# A minibinder against a DUF4326 domain-containing protein

The starting design was a 94-residue minibinder that rested one helix, several strands and neighboring loops against its target, a DUF4326 domain-containing protein from Actinomycetes. Nothing here was measured: every structure and every effect on binding is a prediction.

Target sequence: MPERIQRKRTAGWRKPEGAIYVGRPTKWGSPFVVGALADRRYMGLVEQIVIEDRAHSVRLYRDWLANPATCFMTGFYAIHPRLLDLSELAGHDLACWCPLDQPCHADVLLEIANA

Starting binder sequence: RLDLSKVRLYIDGMTREEIEEILEDYPEHVVARFPVELDGVEREAAIMETGNFINPIIIDGDSATVYSMPNLGDPNLVELAAEELSEGRIDELR

In silico complex, binder last:
């Protein structure tokens, strides 16, 4: 089963062959940074919210992938995540900087790509 | 016309080694690489386009600054980003 791998800066660490790095600035990177503002759409209204923690960031990323009208990167409309072909990730381990015991947007990508 | 009062750039710091590995892993998304000279200091610039985002990048010695901005499908956004990098004005996009 594909897994999340923590990318490390320790000497000698290398991304395993076949793994895909999914952080910024790649197309898979989450725009939902903890401590930053996101726009949330509800009933035709746009409200700015503060992204409180990693779990909150991950929920926003999941919601955005499912329906980008519900939330998006601050200041812009209509960048549709369906331009991302998540089948490209199927069967690959996904690398990101997030500690393995913390929520990460890569967990969402693993779930959707291998569903 | 965009409402630029709602635009934010996300800024990430990385090492040169980290960003060079990403550029090598995603060559199809690297849309420009060029030198820039700012205040007499030569730096390297790159721009990645990933469908949803444009990512201007400045590499300065062993460090790099990565910007993230929405890609609105405007063919001039890459050229604009290149100009802003060359002039040192990338932080003025809002």
């Amino acid at each position: 089963m594909p897994e999340r791998i923590q990318r490390k800066r320790t000497a000698g660490w290398r991304k395993p062959e076949g793994a895909i790095y999914v952080g910024r600035p790649t197309k898979w990177g989450s725009p939902f940074v903890v401590g930053a503002l996101a726009d949330r759409r509800y009933m035709g209204l746009v409200e700015q919210i503060v992204i409180e923690d990693r779990a909150h960031s991950v929920r926003l990323y999941r919601d955005w992938l499912a329906n980008p009208a519900t939330c998006f990167m601050t200041g812009f409309y209509a960048i549709h995540p369906r331009l991302l072909d998540l089948s490209e990730l199927a069967g690959h381990d996904l690398a990101c900087w997030c500690p393995l015991d913390q929520p990460c947007h890569a967990d969402v990508l693993l779930e959707i790509a291998n569903a | 016309r965009l409402d630029l009062s709602k635009v934010r750039l996300y800024i990430d710091g990385m090492t040169r080694e980290e960003i060079e590995e990403i550029l090598e892993d995603y060559p199809e998304h690297v849309v420009a690489r060029f030198p820039v000279e700012l205040d007499g200091v030569e730096r390297e610039a790159a721009i990645m386009e990933t469908g949803n985002f444009i990512n201007p990048i400045i590499i300065d010695g062993d460090s790099a600054t990565v910007y993230s901005m929405p890609n609105l499908g405007d063919p001039n956004l890459v050229e604009l980003a290149a100009e802003e990098l060359s002039e040192g004005r990338i932080d003025e996009l809002r």

Most of the bound target surface consisted of loops. Target P25 was surrounded by binder I19, I22, M48, N55 and V66, while binder F53 lay against target P31 and binder Y10 against target V33. Around this largely nonpolar center, binder D12, E18, E21 and D25 formed salt bridges with target R24, R9, R7 and K15, respectively. Each variant was made from the best design so far and compared with it, and only improvements were carried forward.

## The loops around the binder's sheet

G51->P changed a loop glycine that only grazed target L83. Against the target, the variant was a predicted improvement on the starting design, and the edit was kept. The proline brushed target K27, and binder P70 lost its contact with target F76. These contacts hardly explain a gain; more likely, the proline ring restricted a flexible loop to a shape suited to the target.

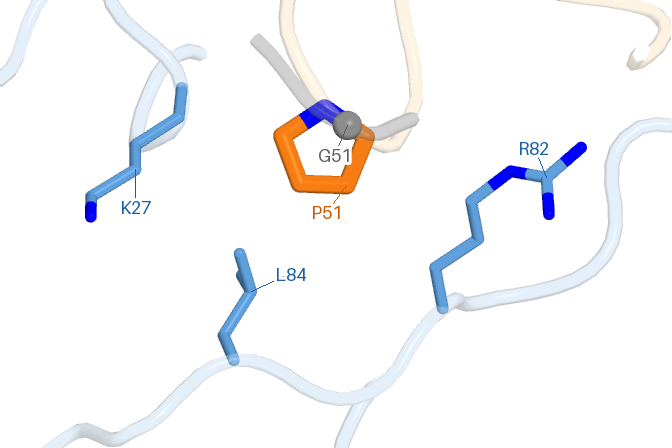
G51->P near target K27, R82 and L84, with the old side chain in gray, the new one in orange and target residues in blue. Only one of the repeated predictions is pictured each time, with dashes for its possible hydrogen bonds; a bond that most other predictions lack is treated as absent in the text.

L72->K replaced a loop leucine that rested on target Y77. Given this edit, binding was expected to be greatly diminished. The lysine still lay against that tyrosine, although binder E18 lost its packing against target R9. A charged, flexible chain was probably a poor substitute for a nonpolar one here, particularly against a site rich in positive charge.

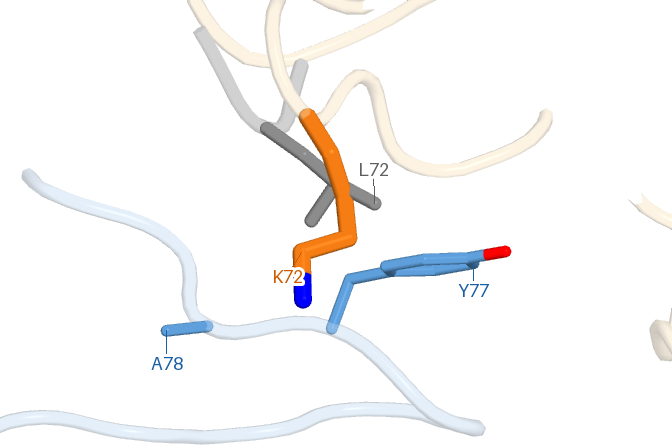
L72->K beside target Y77 and A78.

N71->E altered the adjacent loop residue, which had no lasting contact with the target. In the prediction, the edit appeared detrimental to binding. The glutamate just reached target A78, and binder Y26 gained a hydrogen bond to target W28. Neither change accounts for the loss, though a charge brought near the interface without a partner may have carried a cost.

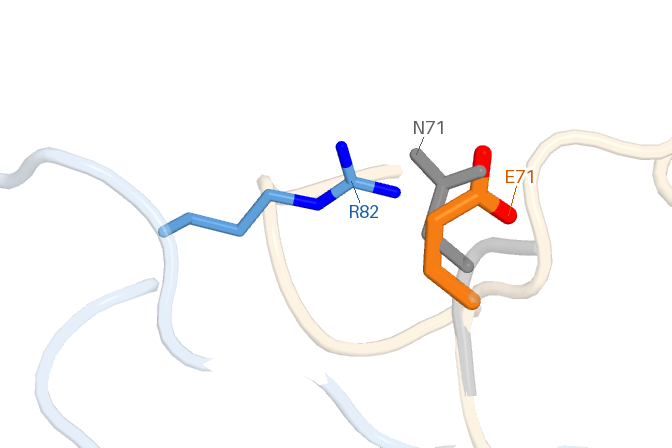
N71->E with target R82.

P51->D exchanged the loop proline, in light contact with target K27, for an acid. Swapping in aspartate left a weaker predicted binder. The new side chain grazed target H80, and binder E18 no longer packed against target R9. The result was consistent with the loop benefiting from the backbone restraint of proline.

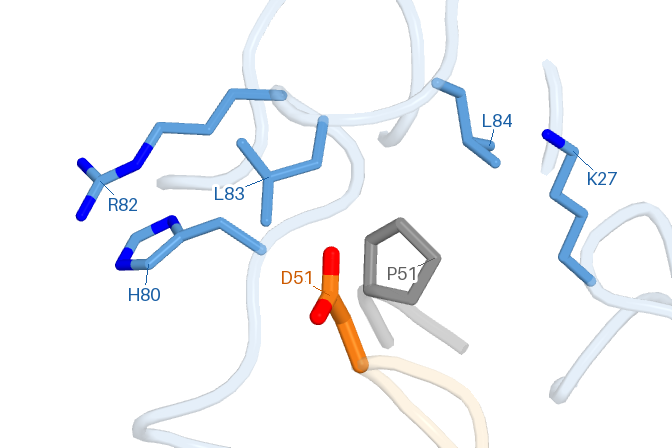
P51->D among target K27, H80, R82, L83 and L84.

D3->E lengthened an acidic loop residue near the binder's N terminus that had no regular partner on the target. When the binder took on this edit, the computed result was essentially no change in binding. The glutamate likewise found no partner. Binder F53 and P70 both gained contact with target F76, without evident benefit.

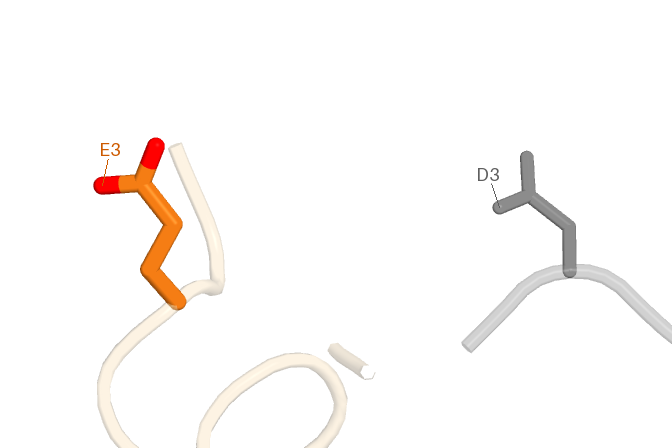
D3->E, with the old binder laid onto the new pose and no target residue near enough to draw.

## The sheet face and its charged borders

F53->Y added a hydroxyl to the ring on the binder's fourth strand that lay against target P31. The variant was predicted to be a large regression from the best design so far. It could not be placed reliably on the target, so its contacts were unknown. The space around the ring may have offered a hydroxyl neither room nor a hydrogen-bond partner.

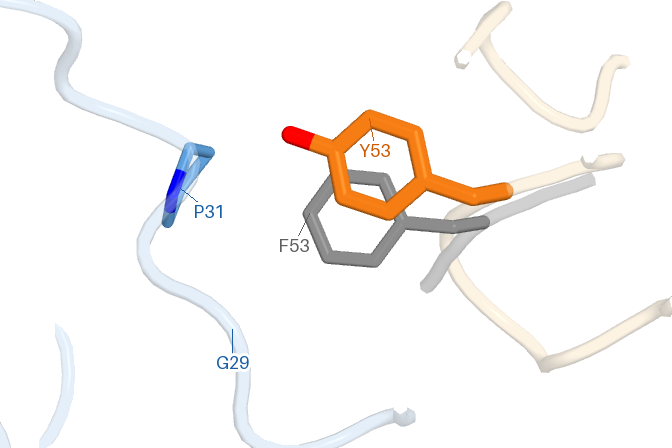
F53->Y beside target G29 and P31.

K6->R/E21->M/N71->E changed a loop lysine lying against target F76, a helix glutamate then paired with target R7 and K15, and the loop asparagine that lacked a steady partner. Given these edits, the expectation was sharply diminished binding. No dependable model of the complex emerged. Methionine cannot form the glutamate's salt bridges, which is a plausible cause, but N71->E had been unfavorable alone and the share of each edit remained unresolved.

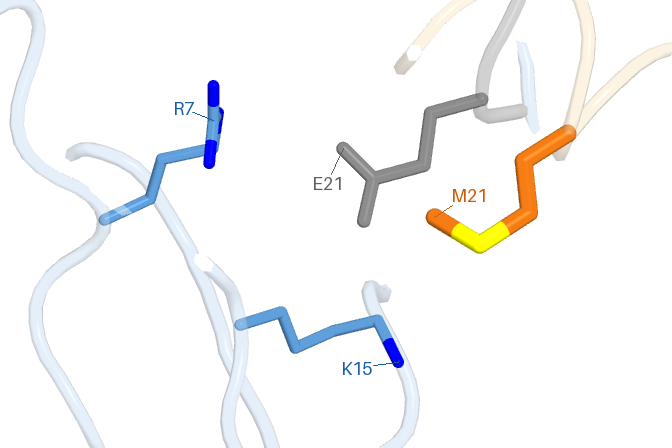
E21->M, from the combined variant, with target R7 and K15.

R8->Q removed the charge from a loop residue that skimmed target L37 and G75. The edit appeared inconsequential for predicted binding. The glutamine settled against target G75, suggesting that a neutral polar side chain served about as well as arginine at this edge.

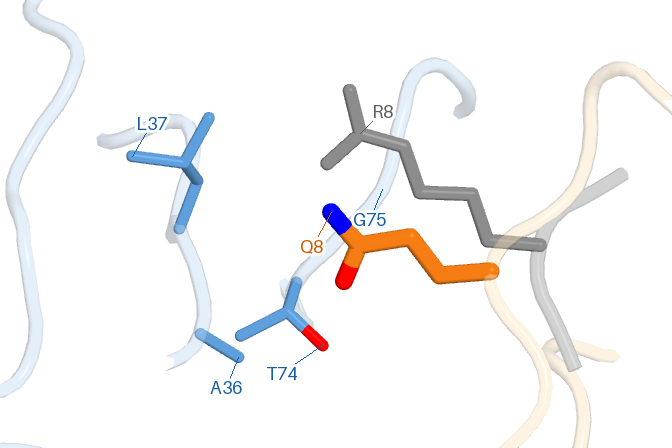
R8->Q near target A36, L37, T74 and G75.

G13->Y put an aromatic ring on the binder's first strand, where glycine had made slight contact with target R9. Swapping in tyrosine left a binder predicted to be about equally good. The residue formed a backbone hydrogen bond to that arginine, but the ring apparently found nothing useful to rest against.

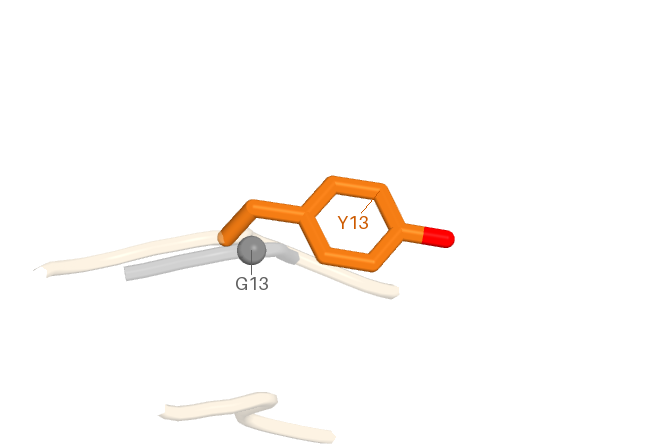
G13->Y, with no target residue close enough to be shown.

R8->M/E21->D/F53->Q altered the arginine near target L37 and G75, the glutamate bridging to target R7 and K15, and the phenylalanine on target P31. With the binder carrying all three, the modelled result was a severe loss of binding. Its position on the target became uncertain. A shorter acid might have reached its partners poorly, and glutamine lacks an aromatic face to set against proline, but neither effect was isolated.

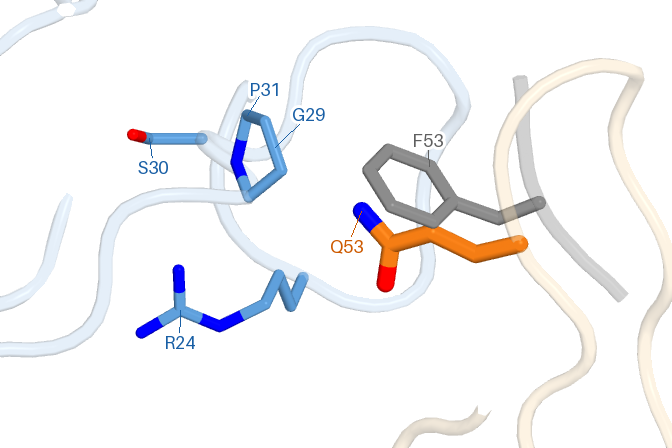
F53->Q, from the combined variant, with target R24, G29, S30 and P31.

## The helix and the flanking loops

D25->E/Y26->N/L72->I changed the end of the binder's first helix and a separate loop. Binder D25 had paired with target K15, and binder L72 had rested on target Y77. Binder Y26 had lain against target T26 and W28 while hydrogen-bonding to the backbone of target Y21. The variant was a predicted improvement on the best design so far, and all three edits were carried forward.

Binder E25 kept the salt bridge and I72 kept the tyrosine contact, whereas N26 only brushed target T26. The first two preserved the chemistry of their positions, perhaps with better geometry. The contacts did not explain the gain, however, and no single edit could be credited.

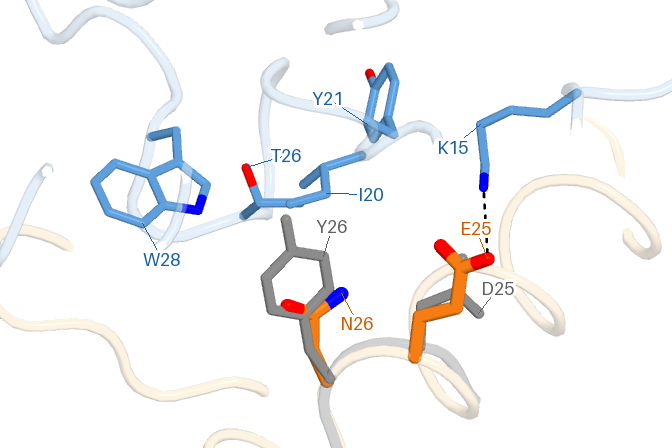
Y26->N and D25->E with target K15, I20, Y21, T26 and W28.

N52->Y replaced a loop asparagine that nestled against target W64 and I79 and hydrogen-bonded to the backbone of target H80. Given the tyrosine, binding was expected to be diminished. Yet it retained those contacts, spread onto target H80, P81 and L84, and added hydrogen bonds to the backbone of the latter two. The wider contact offered no explanation for the loss, though accommodating the ring may have strained the loops.

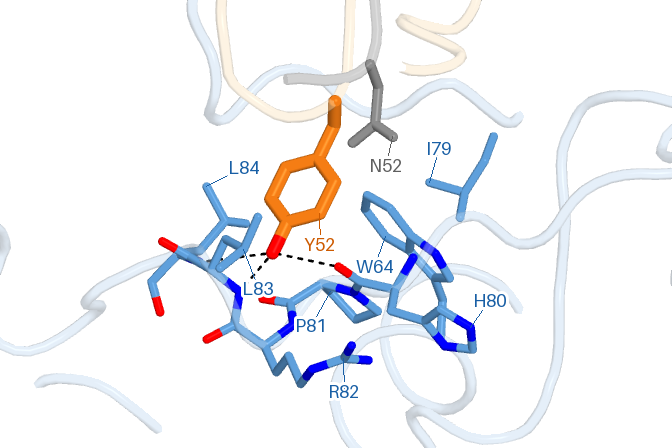
N52->Y with target W64 and the stretch from I79 to L84.

M14->L/E18->D/S68->R touched both sheet and helix. Binder M14 had lightly met target R9, Y21, P25 and W97; binder E18 had lain against target R9 and W97, forming a salt bridge with the arginine; and binder S68 had grazed target R24. The combination appeared highly detrimental to predicted binding, and gave no trustworthy bound arrangement. Shortening the acid could have weakened its bridge, and the new arginine could have repelled target R24, but the edits were not tested apart.

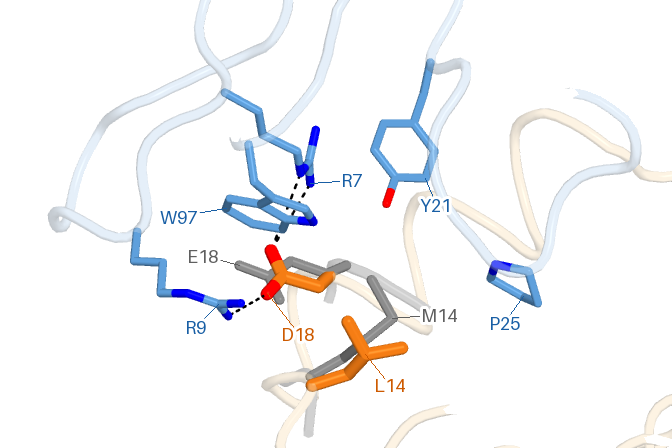
E18->D and M14->L with target R7, R9, Y21, P25 and W97.

P51->M replaced the loop proline, which by then sat against both target K27 and L83. Swapping in methionine left a far weaker predicted binder. Only the contact with target L83 remained. Glycine, aspartate and methionine had each fared worse than proline despite their different chemistries, which pointed to its compact ring and constrained backbone as the useful features.

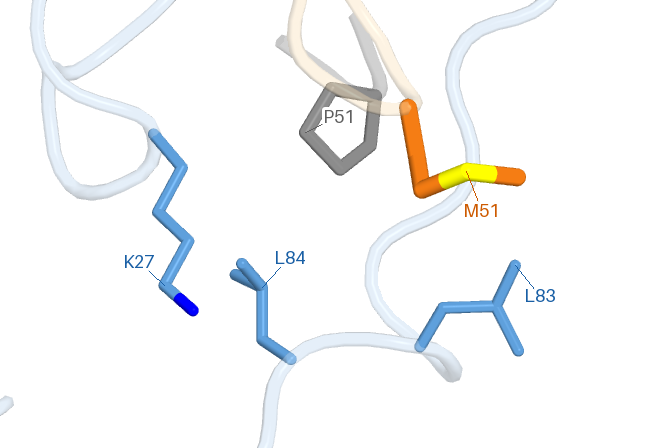
P51->M beside target K27, L83 and L84.

M14->V/T50->Y/N52->Y changed the methionine loosely touching target R9, Y21, P25 and W97, the third-strand threonine against target K27, and the asparagine engaging target W64, I79 and H80. Once the binder took on these edits, the computed result was a large loss of binding. No bound position could be assigned with confidence. N52->Y alone had cost less, so the other edits probably contributed, perhaps through crowding by a second large ring.

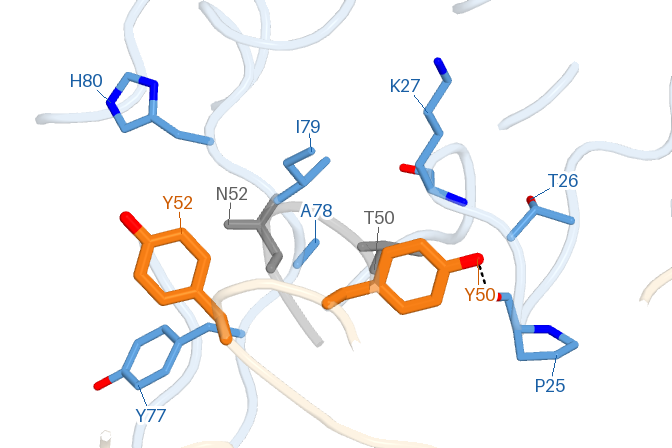
N52->Y and T50->Y with target P25 to K27 and Y77 to H80.

N26->S shortened the loop residue just past the helix, which had slight contact with target T26. This variant was a predicted regression from the best design so far. Serine made no persistent contact with the target. It may have been too short to cover this edge, although so light a contact is thin evidence for a cause.

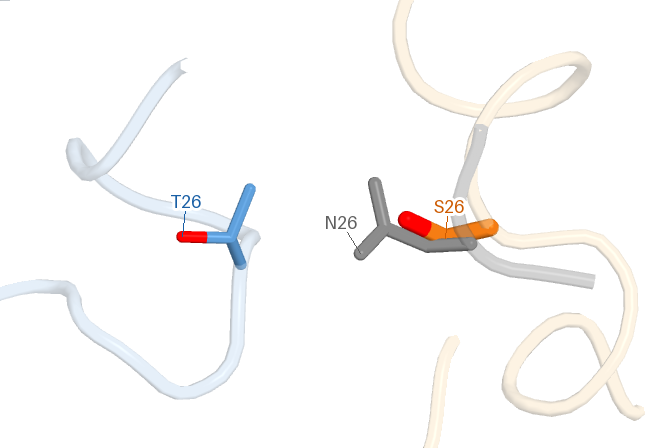
N26->S next to target T26.

N52->A removed the amide from the residue that lay against target W64 and I79 and bonded to the backbone of target H80. Given alanine, the model expected diminished binding. Only a glancing contact with target I79 survived. Since both a smaller and a larger residue had done worse, asparagine probably supplied a suitable combination of size and hydrogen bonding.

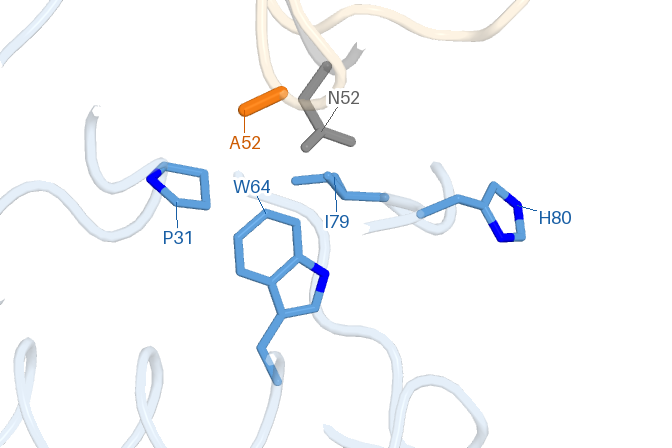
N52->A with target P31, W64, I79 and H80.

## The surface around target P25 and P31

Y10->I exchanged a first-strand tyrosine resting on target V33 for a branched aliphatic residue. The edit appeared beneficial to predicted binding and was kept. Isoleucine held on to target V33 and also met target R24, P31 and M73. Its compact shape probably fitted this mostly nonpolar patch more closely than the flat ring had, and branching near the backbone generally suits a strand.

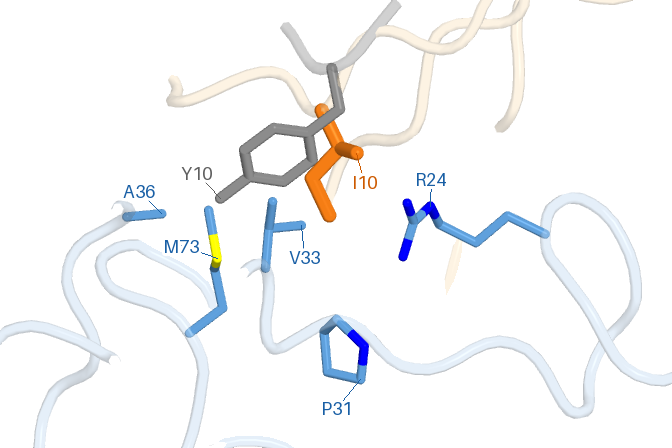
Y10->I among target R24, P31, V33, A36 and M73.

I22->W enlarged a helix residue seated against target Y21 and P25. Swapping in tryptophan left a binder predicted to be much weaker. The complex could no longer be modelled reliably. The likely reason was steric, with an indole too bulky for a surface already shared by several binder side chains.

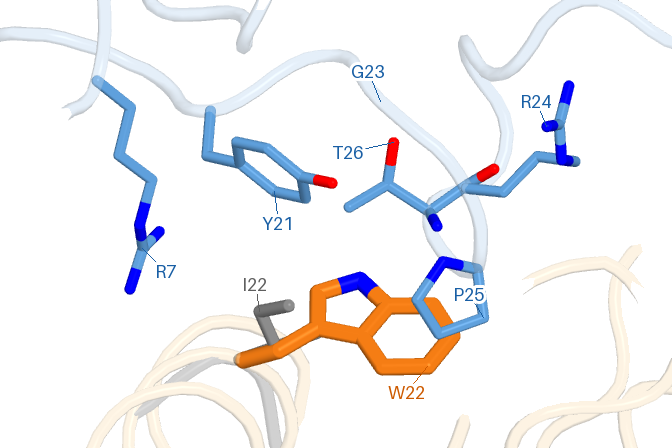
I22->W, with the variant laid onto the earlier design's pose, near target R7, Y21 and G23 to T26.

## The interface as a whole

The best design overall carried Y10->I/D25->E/Y26->N/G51->P/L72->I. It was predicted to bind far better than the starting design, and its interface was modelled with confidence.

Final binder sequence: RLDLSKVRLIIDGMTREEIEEILEENPEHVVARFPVELDGVEREAAIMETPNFINPIIIDGDSATVYSMPNIGDPNLVELAAEELSEGRIDELR

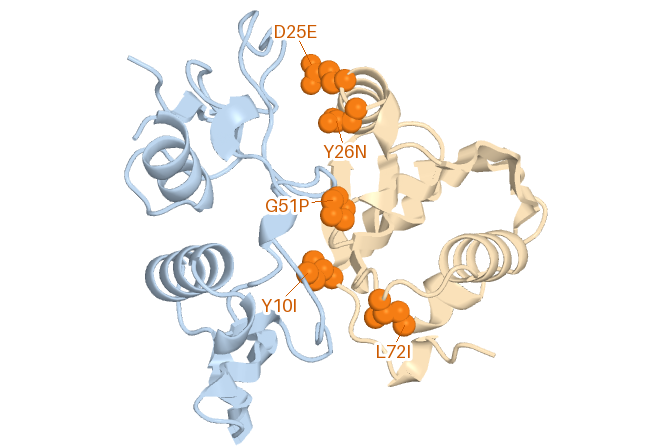
The whole final complex, with the target in pale blue, the binder in pale orange and side chains that differ from the start as orange spheres.

The predictions favored a closely fitted, mostly nonpolar center. Binder I19, I22, M48, N55 and V66 surrounded target P25, while phenylalanine at binder position 53 and isoleucine at 10 covered target P31. An acidic border complemented the target's basic loops, with binder D12, E18, E21 and E25 meeting target R24, R9, R7 and K15. Variants that shortened binder E18, or shortened or neutralized E21, fared badly, though always with other edits present.

In the binder's loops, the predictions favored a rigid proline at 51, a modestly sized hydrogen-bonding asparagine at 52, asparagine over serine at 26, and an aliphatic residue at 72. Binder positions 3, 8 and 13 tolerated the single edits tried. The changes to avoid in the binder were added bulk at 22 or 52, a hydroxyl on the ring at 53, an acid at 71 and a positive charge at 72. On this target, the predictions appeared to reward fit more than sheer extent of contact.